A binder for this site on the human KIAA0147 protein had to solve a mixed chemical problem. The site lay between a strand and a helix of the target, where hydrophobic side chains sat beside exposed backbone groups, with both positive and negative charges around the rim. Covering such a surface means displacing water without leaving polar groups unpaired.

Target sequence: GSSGSSGRHVACLARSERGLGFSIAGGKGSTPYRAGDAGIFVSRIAEGGAAHRAGTLQVGDRVLSINGVDVTEARHDHAVSLLTAASPTIALLLEREAGSGPSSG

Starting design, a helical minibinder of 76 residues: DDLNYSDEELFAKAYNIAKPHPELISEKNRQEFYQFLNEVLITGDPKEAFKKFSPERKKIARRLSRLIVREYRKRQ

All structures and outcomes were computed rather than measured, with each effect resting on how a predicted interface scored.

## Variant 1: K19R+P55K

In the starting binder, Lys19 on helix 1 lay against target Thr84 and hydrogen-bonded to its backbone, while Pro55 on helix 4 had no lasting contact. The variant scored far above the start and became the working design.

Arg19 bonded to the backbone of target Thr84 and Ala85 and rested on Ala86. Its guanidinium group offers several hydrogen-bond donors, which probably suited the end of the target helix enough to offset the like charge of target Arg15 nearby. Lys55 made no steady contact, although the two replacements were not tested apart.

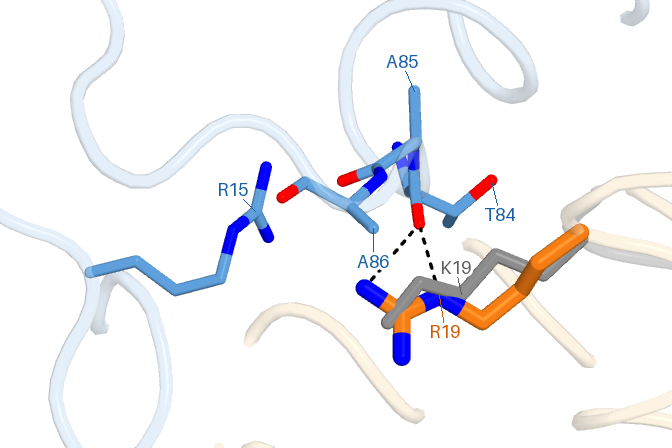
K19R near target Arg15, Thr84, Ala85 and Ala86, with the old binder laid onto the new pose (old side chain gray, new orange, target residues blue). These views use one predicted model apiece and draw its polar contacts as dashes; only those that persist from model to model count as bonds in the text.

## Variant 2: E27G+Y34I+N38L+L41Q

On binder helix 2, Glu27 formed a salt bridge with target Arg75, and Tyr34 covered target Asp77, Val80 and Ser81. Binder Asn38 touched target Ser23 and Val80 and bonded to the Ile24 backbone. Binder Leu41 sat on target Leu83 and Thr84, with backbone bonds to Leu20 and Gly21.

This combination scored far below the working design and could not be placed reliably. Leucine cannot make asparagine's side-chain hydrogen bonds, and glutamine brought an amide to a hydrophobic patch, but any of the four replacements could have contributed.

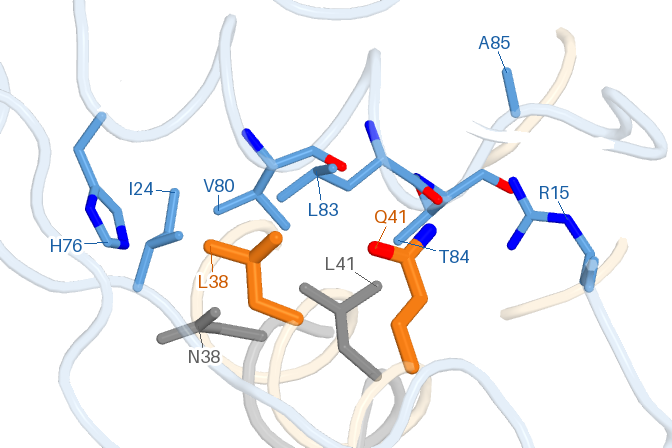
L41Q and N38L laid onto the earlier pose, near target Ile24, Val80, Leu83 and Thr84.

## Variant 3: R30H+Y34M

Binder Arg30 and Tyr34, a helical turn apart, both touched target Asp77, with the tyrosine extending over Val80 and Ser81. Replacing them gave a variant that scored far below the working design, with no dependable pose. Histidine is shorter than arginine and mostly neutral, and methionine lacks a flat ring, so together they probably fitted the target helix less well.

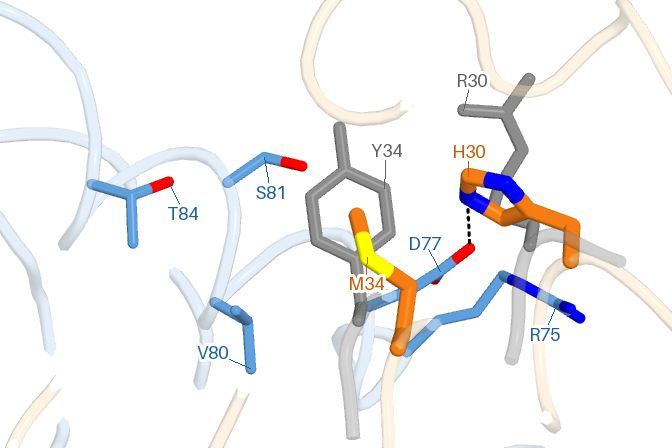
Y34M and R30H beside target Arg75, Asp77, Val80 and Ser81.

## Variant 4: Q31E+Y34N+L37F+R57Q

Binder Gln31 bonded to the backbone of target Gly29, Tyr34 lay along the target helix, and Leu37 only grazed target Val80 and Thr84. Arg57, on binder helix 4, had no regular partner. The result scored far below the working design.

Asn34 now bonded to the target Gly29 backbone and touched His76, Phe37 covered target Asp77 and Val80, and Glu31 merely brushed target Thr31. Binder Asn38 lost target Val80, and binder Leu41 lost its bond to target Gly21. The helix seemed to have shifted, with the new ring a poor substitute for the old one.

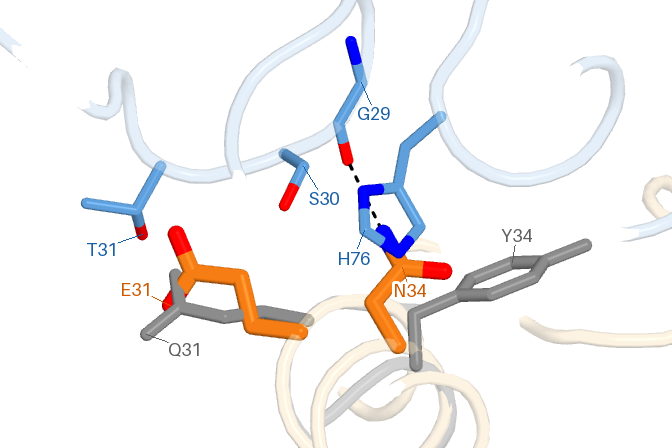
Y34N and Q31E near target Gly29, Thr31 and His76, with the old binder laid onto the new pose.

## Variant 5: Y34K+T43N

Here binder Tyr34, over target Asp77, Val80 and Ser81, changed together with binder Thr43, whose backbone bonded to that of target Gly19. The pair scored far below the working design, and its placement was uncertain. Lysine might in principle have paired with target Asp77, but a flexible, charged chain was probably poor cover for Val80.

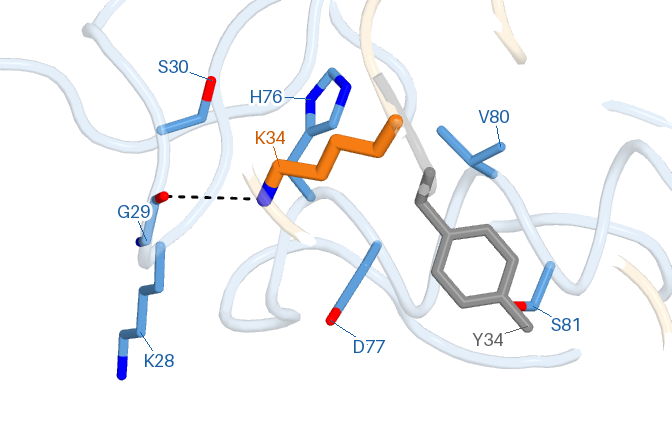
Y34K with target Lys28, His76, Asp77, Val80 and Ser81.

## Variant 6: Y34M+T43Q

The same binder positions, one facing the target helix and the other target Gly19, received methionine and glutamine. Again the variant scored far below the working design, with no convincing pose. This suggested that hydrophobicity alone could not stand in for tyrosine, though the glutamine may have shared the blame.

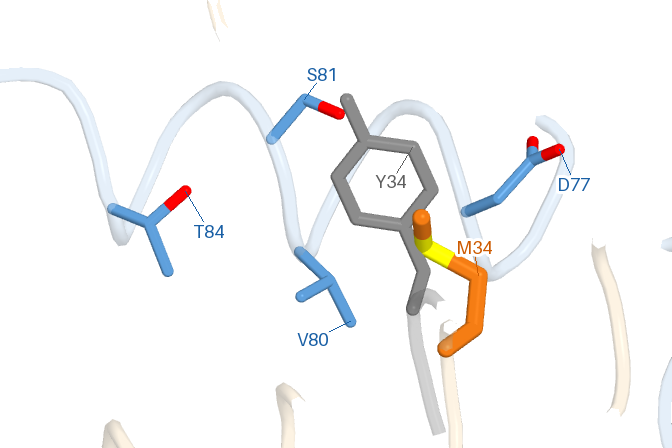
Y34M beside target Asp77, Val80, Ser81 and Thr84.

## Variant 7: Y34H+N38T+E39R+I42L

Besides Tyr34 and Asn38, which met at target Val80, this variant replaced two binder residues facing the target strands. Glu39 formed a salt bridge with target Arg44, while Ile42 lay on target Phe22 and Ser23 and made a backbone bond to Gly21.

It scored far below the working design, and no trustworthy complex emerged. Arg39 would have confronted target Arg44 with a like charge, a plausible penalty that could not be separated from the other changes.

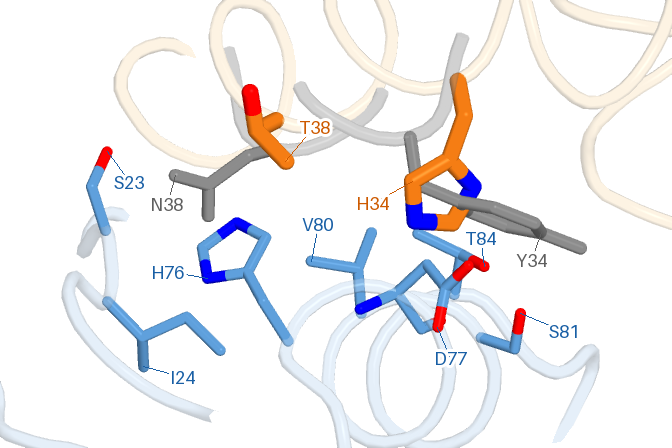
Y34H and N38T among target Ser23, Ile24, Asp77 and Val80.

## Variant 8: R19M+N38L+E39N+L41I

Binder Arg19 and Asn38 bonded to the target backbone, at Thr84 and Ala85 for the former and Ile24 for the latter. Binder Glu39 paired with target Arg44, and Leu41 covered target Leu83 and Thr84. With all four replaced, the binder scored far below the working design and had no settled position. Giving up several polar interactions was a likely cause, and branched isoleucine may also have fitted differently from leucine.

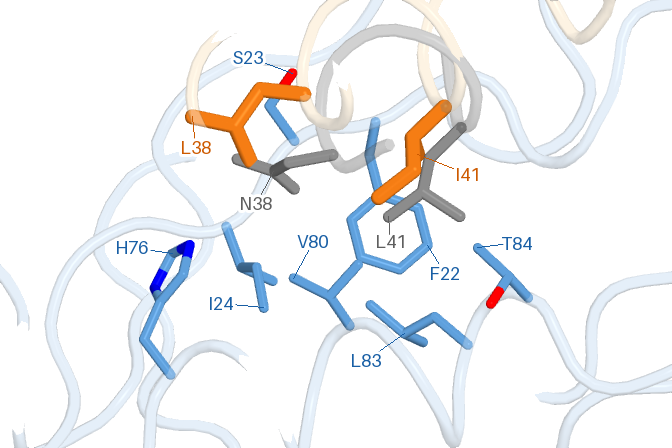
L41I and N38L near target Phe22, Ile24, Val80 and Leu83.

## Variant 9: N38V+T43N

Both binder residues bonded to the target backbone, Asn38 at Ile24 and Thr43 at Gly19. The variant scored far below the working design, its pose unresolved. Position 43 used its main chain, which asparagine retains, whereas valine has no side-chain amide to offer target Ile24. That made N38V the likelier cause, without proving it.

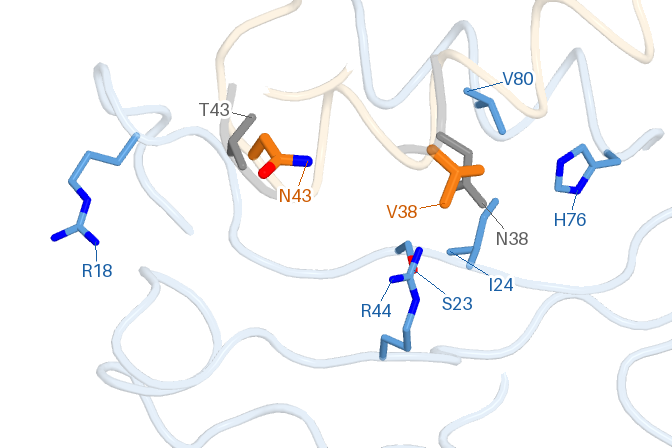
N38V and T43N laid onto the earlier pose, with target Arg18, Ser23, Ile24 and Arg44.

## Variant 10: L37Q+E39P

Binder Leu37 skimmed target Val80 and Thr84, and binder Glu39 held the salt bridge to target Arg44. Their replacement scored far below the working design and left no reliable contacts to inspect. Proline removed both the charge and a backbone hydrogen-bond donor, so it may have distorted helix 2, while glutamine made the edge of the interface more polar.

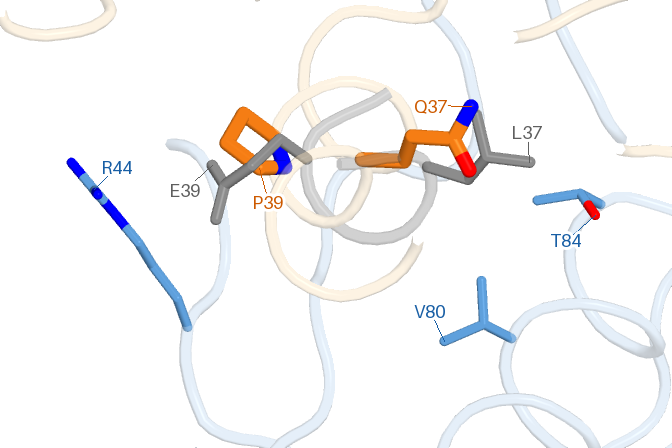
L37Q and E39P with target Arg44, Val80 and Thr84.

## Variant 11: I42F+E56S

Binder Ile42 rested on target Phe22 and Ser23, with a backbone bond to Gly21, while Glu56 on binder helix 4 had no consistent contact. This variant scored above the working design and took its place.

Phe42 touched target Phe22 and reached across Arg44, Ile45 and Ala46, and its backbone bond moved to Phe22. The backbone bonds from binder Leu41 to target Leu20 and from binder Thr43 to target Gly19 were lost. Broader coverage of the strands by the ring probably outweighed those losses, though an indirect effect of Ser56, still without a steady partner, remained possible.

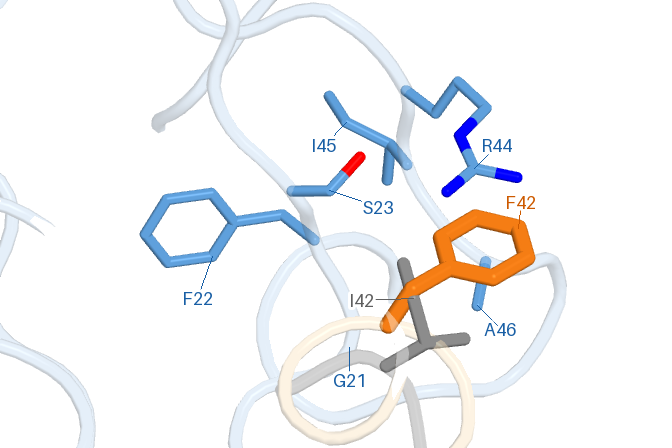
I42F against target Phe22, Ser23, Arg44, Ile45 and Ala46.

## Variant 12: R30Y+Q31V+L37A+L41E

In the new working design, Arg30 formed a salt bridge with target Asp77, Gln31 bonded to target Gly29, and Leu37 grazed the target helix. Binder Leu41 lay on target Leu83 and Thr84, with backbone bonds to Gly21 and Phe22.

The variant scored far below the working design and yielded no credible pose. Placing a carboxylate against target Leu83 was probably costly, as was losing the salt bridge, but neither change was isolated.

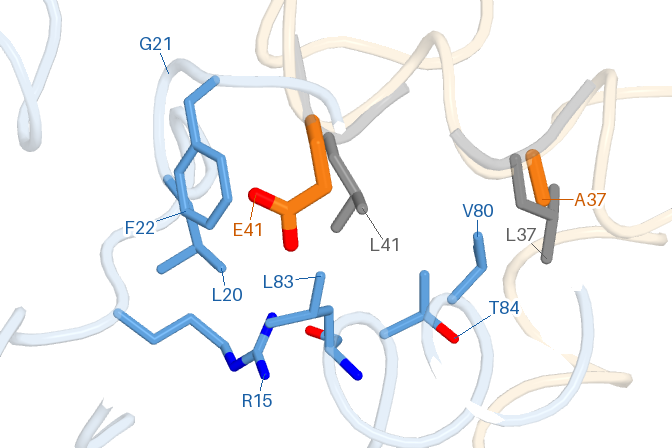
L41E and L37A laid onto the earlier pose, near target Leu20, Phe22, Val80 and Leu83.

## Variant 13: F42Y+T43Y

Binder Phe42 spanned target Phe22, Arg44, Ile45 and Ala46, while binder Thr43 now only brushed target Arg18. The double tyrosine scored about level with the working design, which was kept.

Tyr42 reproduced the phenylalanine's contacts, and Tyr43 just reached target Arg44. The ring at 42 seemed to matter more than a hydroxyl on it, and position 43 apparently had room for bulk without profiting from it.

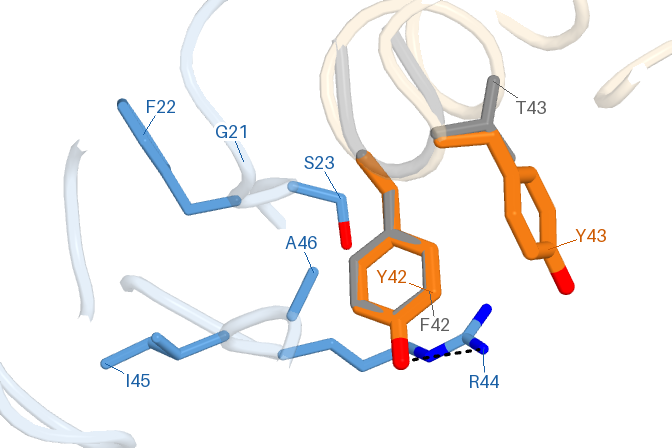
F42Y and T43Y beside target Phe22, Arg44, Ile45 and Ala46.

## Variant 14: R19E+R30K+L37M+N38R

Binder Arg19 bonded to the backbone of target Thr84 and Ala85, Arg30 paired with target Asp77, Leu37 lightly touched the target helix, and Asn38 bonded to target Ile24. These replacements scored far below the working design, leaving the binder's position in doubt. Glutamate cannot donate hydrogen bonds to backbone carbonyls, and any attraction to target Arg15 did not rescue the combination. Arginine may also have been too long for the space Asn38 occupied.

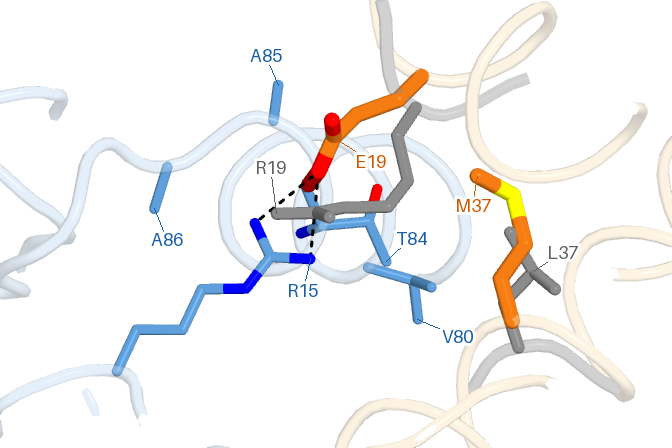
R19E and L37M with target Arg15, Val80, Thr84 and Ala85.

## Variant 15: Q31L+N38Y

The binder amides Gln31 and Asn38 bonded to the backbone of target Gly29 and Ile24, respectively. Without them the variant scored far below the working design and lacked a reliable pose. Position 38 sat between the target strand and helix, where tyrosine probably crowded its neighbors and forfeited the hydrogen bond. The share due to Leu31 was unknown.

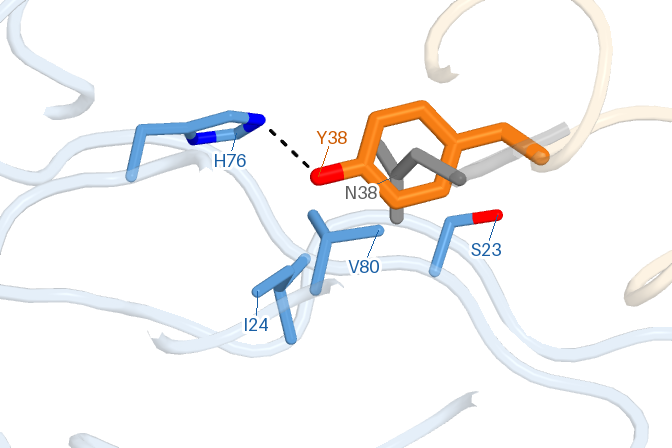
N38Y among target Ser23, Ile24, His76 and Val80.

## Variant 16: P20Y+Q31A+E32I+L64I

Of these binder residues, only Gln31 had a steady partner, target Gly29. Pro20 on helix 1, Glu32 on helix 2 and Leu64 on helix 4 had none. The variant scored above the working design and replaced it.

Tyr20 rested on target Ala86, binder Tyr15 and Arg19 settled against target Thr84, and Arg19 gained a main-chain bond to target Ala86. Binder Leu41 lost its contact with target Thr84. Ala31 only grazed target Arg75 and Asp77, so the bond to Gly29 was dispensable here. A closer fit of helix 1 was the likeliest explanation, although Ile32 and Ile64, both without lasting contacts, could have acted indirectly.

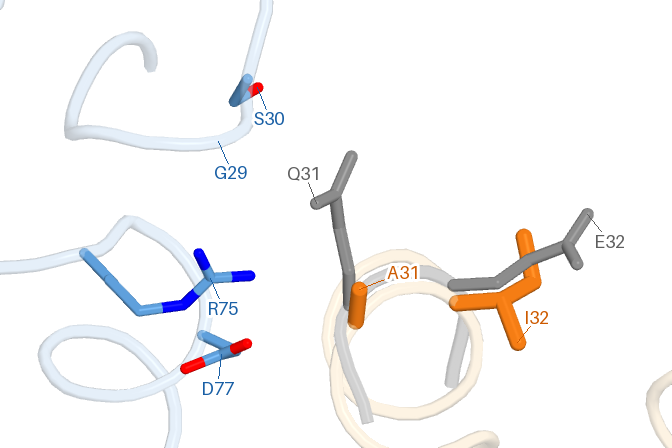
Q31A and E32I near target Gly29, Ser30, Arg75 and Asp77.

## What the predictions favored

The best design was variant 16, carrying K19R+P20Y+Q31A+E32I+I42F+P55K+E56S+L64I. It scored far above the start, and its interface was predicted with confidence.

Final sequence: DDLNYSDEELFAKAYNIARYHPELISEKNRAIFYQFLNEVLFTGDPKEAFKKFSKSRKKIARRISRLIVREYRKRQ

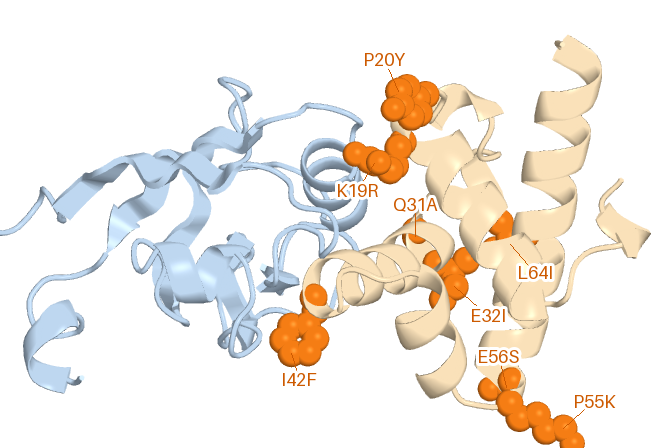
The final complex, with the target pale blue, the binder pale orange and side chains that differ from the start as orange spheres.

The predictions favored a binder whose helix 2 matched both sides of the site. Tyr34 covered the target helix, the small amide of Asn38 reached the target Ile24 backbone, and Leu41 sat on target Leu83. An aromatic ring at 42, phenylalanine or tyrosine, spread over the target strands. At the rim, binder Arg30 and Glu39 complemented target Asp77 and Arg44. On helix 1, Tyr15, the hydrogen-bond donor Arg19 and Tyr20 engaged the target around Thr84 and Ala86. Binder positions 31 and 43 could accept alanine and tyrosine, respectively.

Every variant that replaced binder Tyr34, Asn38 or Leu41 scored far below its working design, as did those altering Arg30, Leu37 or Glu39, though always alongside other replacements. With that caution, the predictions argued against removing the tyrosine at 34, putting hydrophobic or bulky groups at 38, making 41 polar, reversing the charge at 19 or 39, or placing proline within helix 2.